Editing a minibinder against a bacterial DUF4174 domain-containing protein

The target, a bacterial DUF4174 domain-containing protein: MSFNLAFTKKRTILTLMLLLITLNTQGAGMNSLSDYQWKNRLILVQAADKNGGEIDTLRSARAAVDDRDIVWFVNTGADLVSNQDGVSSSLESEIKALLDQFRSDERVLLIGKDGGMKSREPSLDLDAIFRRIDRMPMRMREMRSD

The starting binder, 88 residues long: MSIEEQIDELAEELAELAREAGEDVSKEELKKKFEEFQKAVQKNGEGAHKAANRLQRKLQKLAKGKVDFENVPGLLDFYRRVAGVRKL

Modelled complex:
Amino acid sequence: MSFNLAFTKKRTILTLMLLLITLNTQGAGMNSLSDYQWKNRLILVQAADKNGGEIDTLRSARAAVDDRDIVWFVNTGADLVSNQDGVSSSLESEIKALLDQFRSDERVLLIGKDGGMKSREPSLDLDAIFRRIDRMPMRMREMRSD
Amino acid sequence: MSIEEQIDELAEELAELAREAGEDVSKEELKKKFEEFQKAVQKNGEGAHKAANRLQRKLQKLAKGKVDFENVPGLLDFYRRVAGVRKL
Repeated sequence: MSFNLAFTKKRTILTLMLLLITLNTQGAGMNSLSDYQWKNRLILVQAADKNGGEIDTLRSARAAVDDRDIVWFVNTGADLVSNQDGVSSSLESEIKALLDQFRSDERVLLIGKDGGMKSREPSLDLDAIFRRIDRMPMRMREMRSD
Repeated sequence: MSIEEQIDELAEELAELAREAGEDVSKEELKKKFEEFQKAVQKNGEGAHKAANRLQRKLQKLAKGKVDFENVPGLLDFYRRVAGVRKL
């Protein structure tokens, strides 16, 4: 009898461990806006036109964006563009649904590190957003402790 | 400062901010939520981010959503201390 029960269990356990490793790496990215709480401020944008002026504005301000721990998302309709890699489909759906909840003149949402809505604006005014953030006591503490 | 003193200061600050917003929130109930968070992470091994999100929801419920936690600068420092994450 060539059946090896111990060998069979060992292969089954290894297969399950490889499956768990694969599943864990597939789920390592951000799956919800709540995954950013306590880490990042969020700027969510419903794009005003196809030409992506908001994307260019946000990309050109990279240093100031990064200094404030900002993650941004721009919904162009067809795509969701971000300064984050690996946006999951569940996160994309959540962002699009959130943007759809607001009026067409509430196209730019600022969400604080506490997950709270801080502003809703008709257009992207990044300097105004930076000034609003810089007046927040949590941001002031961040600047002083660095 | 001890973590107990840090919890006391945070609870006092949150109670004051809630009172300024028209909500009379017990400092002792706030302390309890911070202590539950600390225990969940440090004693029971819960993931710090998940526990912190639960803490935030409980604090917002007590404050009836009227306290802006960006106005409580020590919250991030406390989260990092309990989670074992250093600034440097």

The site has two neighboring parts. In one, the target's Trp38 is surrounded by side chains from the binder's third and fourth helices, while the third helix hydrogen-bonds to the backbone of target Ser34, Asp35 and Gln37. In the other, the binder's loop between those helices lies against target Gly112 to Asp114 and Met136 to Met138, with Arg41, Lys118 and Arg141 offering positive charge nearby.

Nothing here is measured in a lab; structures and outcomes alike are computed predictions. Each step edits the binder, starting from the best design so far, which I call the template.

When His49Gln is applied, contact with the target should strengthen greatly. The third-helix histidine hydrogen-bonds to the backbone of target Asp35 and Gln37 and rests against Asp35 and Lys39. Glutamine keeps those bonds and adds one to Lys39, plausibly because its flexible amide can donate and accept at once. Elsewhere, binder Pro73 reaches target Met138 and binder Leu88 reaches Trp38, while Ala52 draws back from it. Gln49 enters the template.

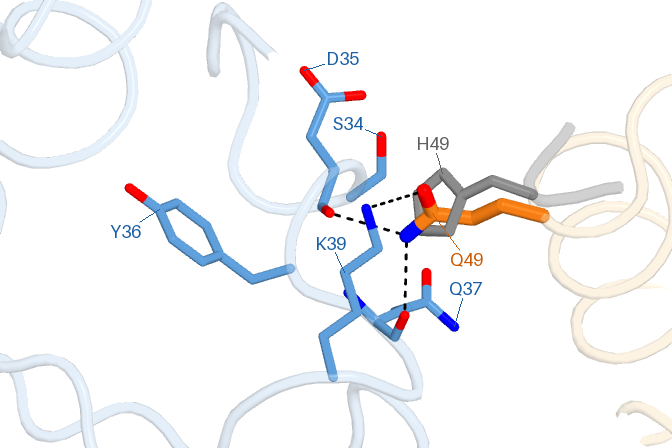
His49Gln beside target Ser34 to Gln37 and Lys39, with the old side chain gray, the new one orange and target residues blue. Each close-up shows one of several predicted models, with close polar atoms joined by dashes; a bond that most other predictions lack is treated as absent in the text.

There is reason to expect that Ala52Ile with Asn71Leu makes binding much weaker. In the template, Ala52 only grazes target Trp38, and the loop's Asn71 lies against target Pro137. The variant has no reliable placement on the target. Isoleucine may crowd the tryptophan, or leucine may disturb the loop; the pair cannot tell us which.

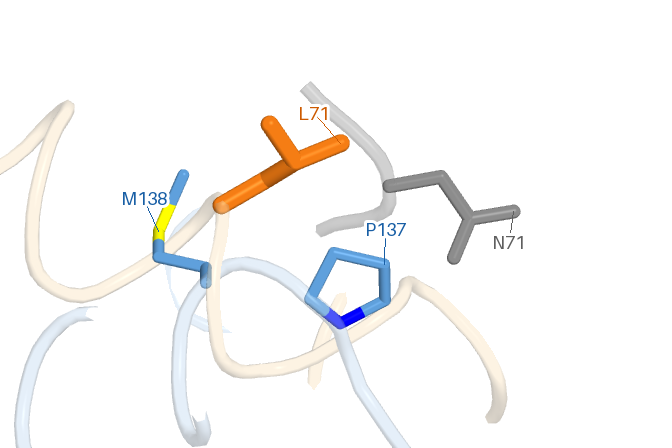
Asn71Leu overlaid on the template's pose, near target Pro137 and Met138.

Arg19Lys renders the binder, by prediction, far less potent at binding. Neither side chain at this first-helix position steadily touches the target, and the charge is conserved. Binder Leu88 loses its contact with Trp38, but the contacts do not really explain so large a drop.

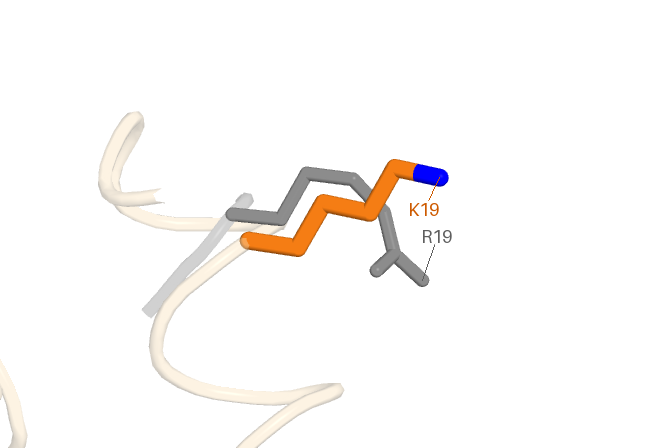
Arg19Lys, with no target residue close enough to draw.

Next is Tyr79Phe, and predicted binding worsens sharply. The fourth-helix tyrosine leans on target Trp38, and the edit removes only its hydroxyl, yet the complex no longer settles into a dependable arrangement. With the ring preserved, the old contact offers no clear explanation.

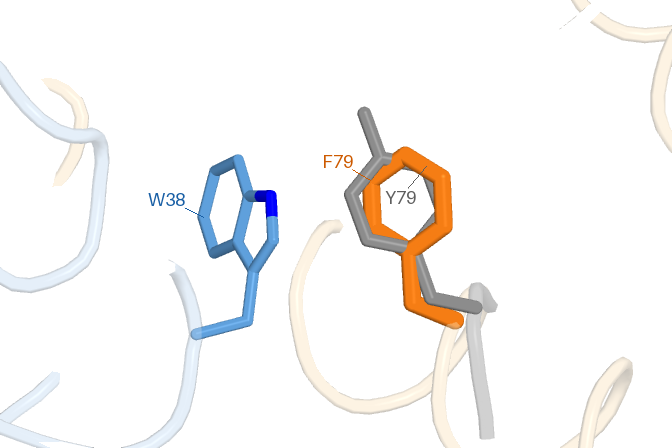
Tyr79Phe overlaid on the template's pose, beside target Trp38.

Relative to the template, Ala52Leu with Glu70Trp probably binds far worse. Glu70 anchors the binder's loop: it forms a salt bridge with target Arg41, hydrogen-bonds to the backbone of Lys113, pairs backbone to backbone with Met138, and touches Gly112, Lys118 and Met136. No trustworthy complex emerges for the variant. Replacing that carboxylate with a bulky ring is the likelier cause, though leucine beside Trp38 may contribute.

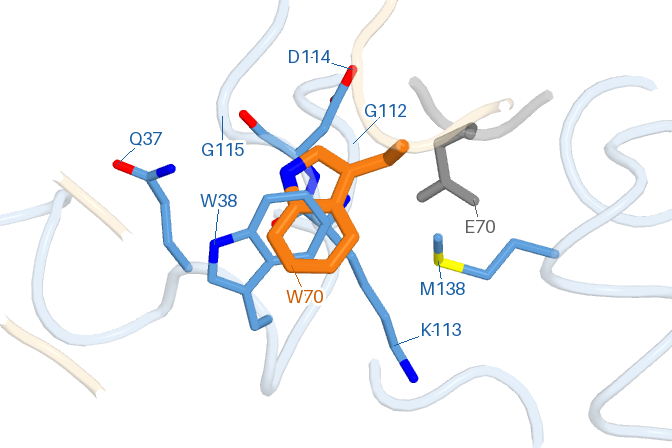
Glu70Trp overlaid on the template's pose, near target Gln37, Trp38, Gly112 to Gly115 and Met138.

Probably, Leu75His leaves the binder holding the target much less tightly. Leu75, on the fourth helix, gives target Trp38 a nonpolar surface to lie on. With histidine the binding mode becomes uncertain, and I infer that a rigid, polar ring suits this spot poorly.

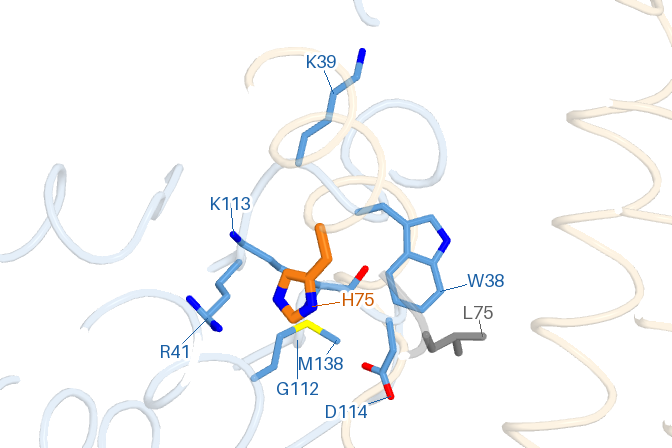
Leu75His overlaid on the template's pose, near target Trp38, Lys39, Arg41, Gly112 to Asp114 and Met138.

With Leu14Ile applied, the hold on the target should strengthen. This first-helix position makes no lasting target contact before or after, so the interface does not explain the gain, although the binder's own packing might. Ile14 is carried forward.

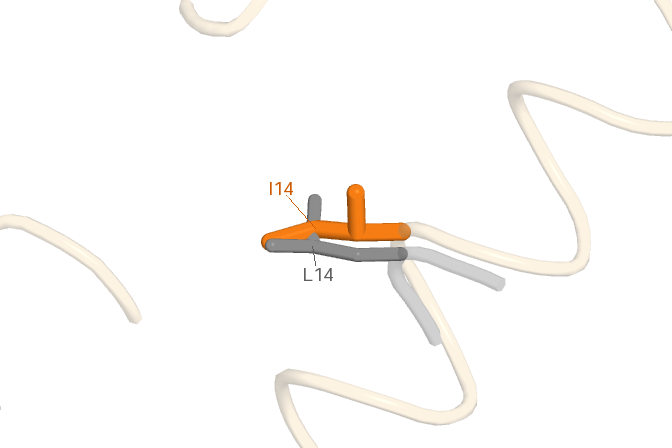
Leu14Ile, with no target residue within drawing range.

We can expect Gln56His to make binding much weaker. The third-helix glutamine lies against target Trp38 and hydrogen-bonds to the backbone of Asp114. Histidine keeps both interactions and also presses on Asp114, so no lost contact accounts for the result.

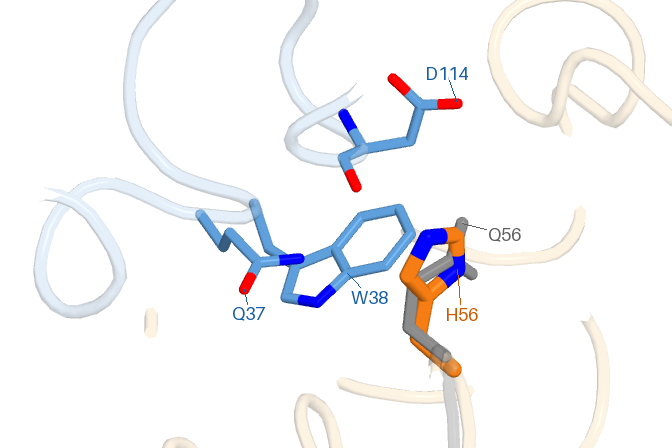
Gln56His beside target Gln37, Trp38 and Asp114.

Together, Gln56His and Tyr79Phe render the binder more potent in the prediction. Both new rings sit against target Trp38, and His56 now gives up the bond to Asp114. Each edit did badly alone, Tyr79Phe on an earlier template, so neither takes the credit. Perhaps the two rings fit around the tryptophan well only when changed together. Both join the template.

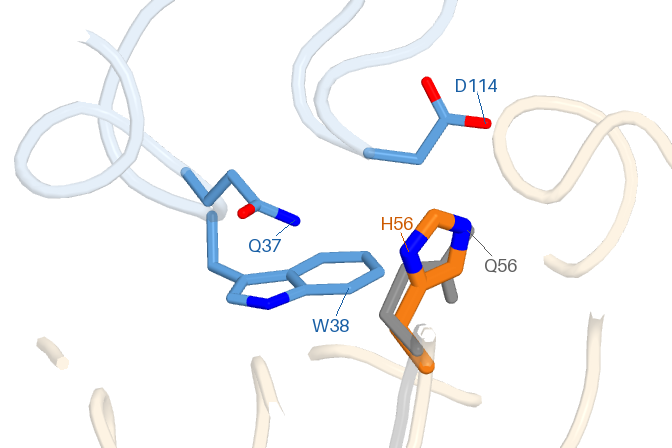
Gln56His in the paired variant, with target Gln37, Trp38 and Asp114.

For Ala52Pro with Leu88Arg, predicted binding worsens greatly. Ala52 sits at the edge of target Trp38, and the terminal Leu88 rests on it; the variant finds no convincing position. Proline could kink the third helix, and arginine puts charge where there was nonpolar contact. Position 52 has changed only alongside other edits, so its own role remains unresolved.

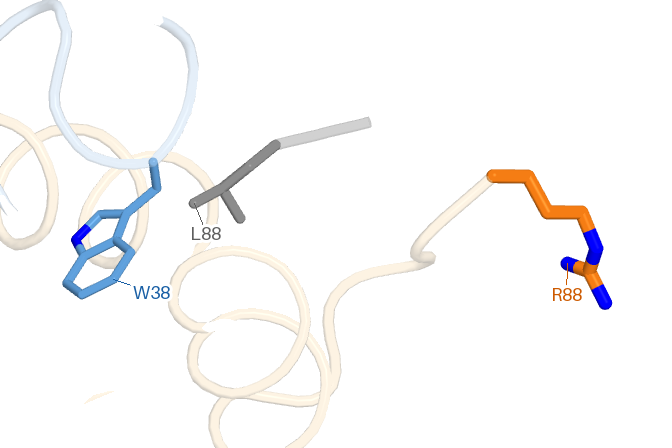
Leu88Arg overlaid on the template's pose, beside target Trp38.

Against the template, Phe69Arg probably binds far worse. The loop's Phe69 lies against target Asp114 and hydrogen-bonds to it through its own backbone. Arginine might seem a natural partner for an aspartate, but the variant cannot be placed with confidence. The ring may help shape the loop.

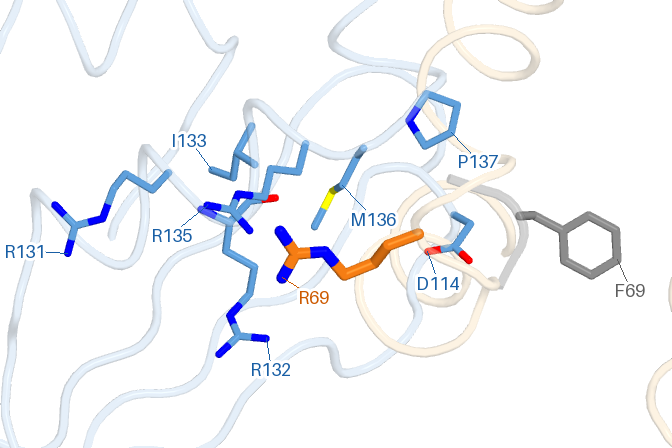
Phe69Arg overlaid on the template's pose, near target Asp114, Arg131 to Ile133 and Arg135 to Pro137.

Phe69Leu probably leaves the binder gripping much less tightly. Leucine retains both the backbone bond and the contact with target Asp114, so these do not explain the loss. Taken with arginine, it suggests that the position needs phenylalanine's size or flat shape, and that being nonpolar is not enough.

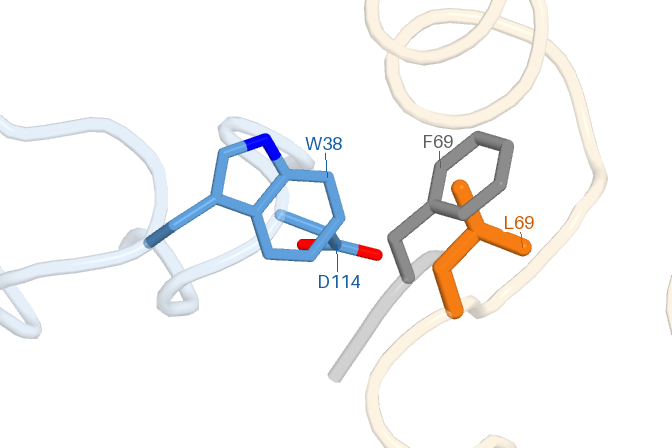
Phe69Leu near target Trp38 and Asp114, with the old binder overlaid on the new pose.

When Pro73Asp and Leu76Ile are applied, binding should weaken greatly. Binder Pro73 nestles against target Pro137 and Arg141, while Leu76 touches Trp38. The variant's docking is left in doubt. Aspartate could pair with the arginine but sacrifices proline's rigidity, and isoleucine reshapes the surface facing the tryptophan. Either could be responsible.

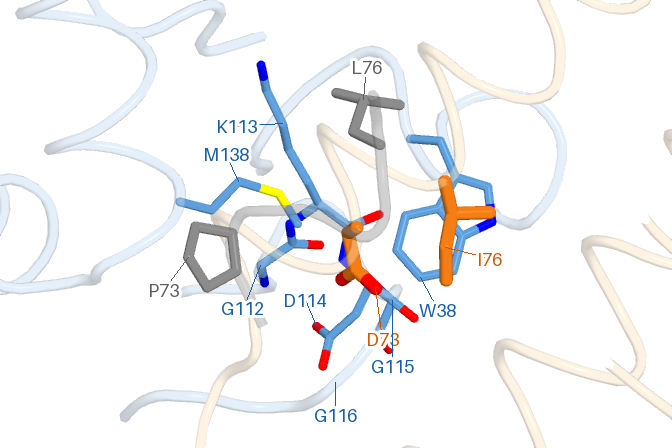
Pro73Asp and Leu76Ile overlaid on the template's pose, near target Trp38, Gly112 to Gly116 and Met138.

There is reason to expect that Asn53Gln makes binding much weaker. The third-helix asparagine hydrogen-bonds to target Trp38 and the backbone of Ser34, and touches Gln37. Glutamine keeps only the Ser34 bond. Binder Gln49 also loses its hold on Ser34 and Asp35, and a new contact between binder Phe69 and Trp38 does not compensate. One extra methylene seems to push the amide out of register.

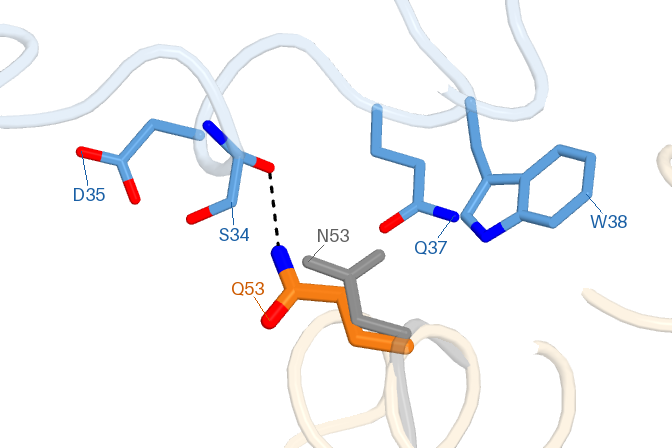
Asn53Gln beside target Ser34, Asp35, Gln37 and Trp38.

Glu70Lys renders the binder far less potent, as modelled. It puts a positive charge where glutamate paired with target Arg41, close to Lys118, and no credible complex results. Losing the salt bridge, compounded by repulsion, is the natural reading.

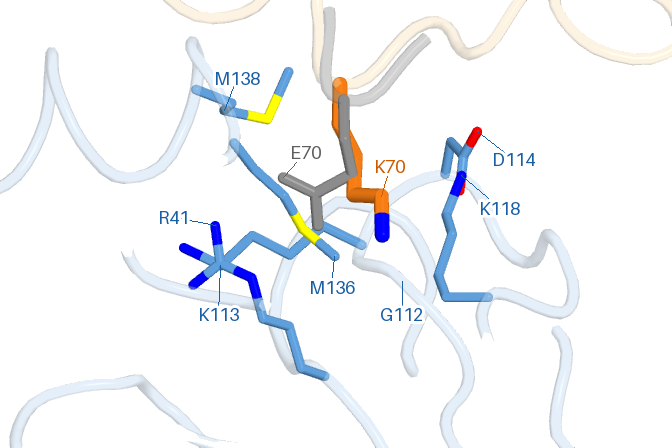
Glu70Lys overlaid on the template's pose, among target Arg41, Gly112 to Asp114, Lys118, Met136 and Met138.

With Glu70Tyr, predicted binding worsens steeply. Again the binder has no well-defined seat. Tyrosine can hydrogen-bond, but it is bulky and cannot form the salt bridge with target Arg41. Since a neutral replacement also fares badly, the missing carboxylate is probably the common cause at this position.

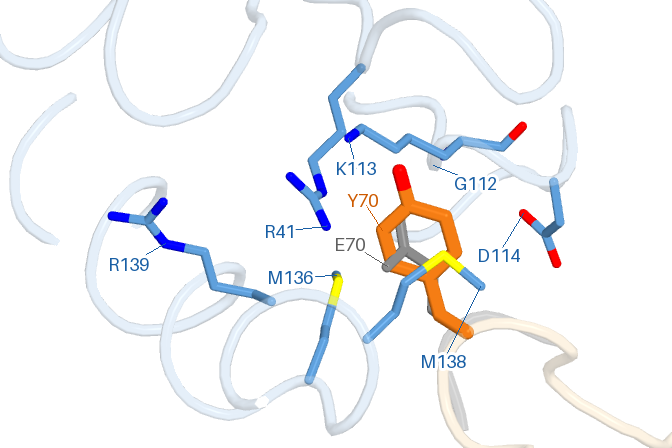
Glu70Tyr overlaid on the template's pose, among target Arg41, Gly112 to Asp114, Met136, Met138 and Arg139.

Compared with the template, His56Asn with Pro73Asp probably binds far worse. The edits remove one ring from target Trp38 and another from Pro137 and Arg141, leaving the binder's orientation uncertain. Both variants carrying Pro73Asp do badly, which casts suspicion on it, but it is never tested alone.

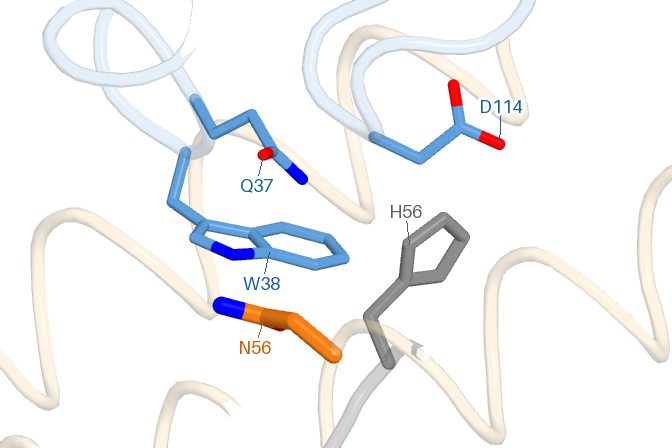
His56Asn overlaid on the template's pose, near target Gln37, Trp38 and Asp114.

The best design overall carries Leu14Ile, His49Gln, Gln56His and Tyr79Phe. It is predicted to bind far better than the start, with a confidently modelled interface.

Its sequence: MSIEEQIDELAEEIAELAREAGEDVSKEELKKKFEEFQKAVQKNGEGAQKAANRLHRKLQKLAKGKVDFENVPGLLDFFRRVAGVRKL

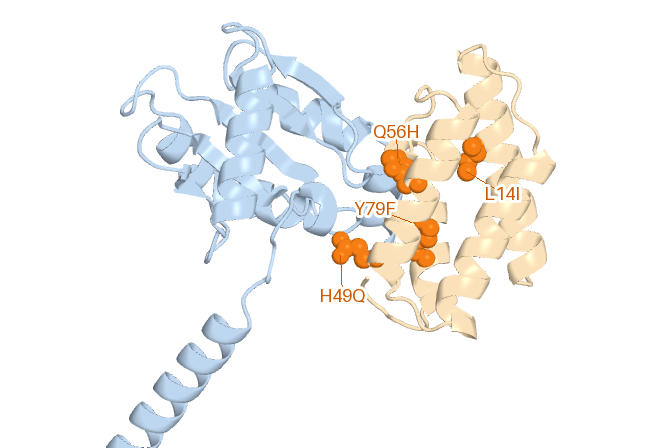
The whole final complex, with the target pale blue, the binder pale orange and side chains that differ from the start as orange spheres.

The predictions favor a binder that wraps target Trp38 in rings and nonpolar side chains: Leu75, Leu76, Leu88, and His56 and Phe79 as a pair. Along target Ser34 to Lys39 they favor amides of suitable reach, glutamine at binder position 49 and the shorter asparagine at 53. In the binder's loop they favor phenylalanine at 69 and glutamate at 70, facing target Arg41. The best design also keeps Pro73 on target Pro137, and salt bridges from binder Asp68 and Asp77 to target Lys118 and Arg141, though none of these is tested singly.

They argue against positive or aromatic side chains at 70, histidine at 75 and, less surely, bulk or proline at 52 and aspartate at 73. Even conservative swaps deserve caution, including those away from the interface, where the predictions favor Ile14 and Arg19 for reasons the contacts do not reveal.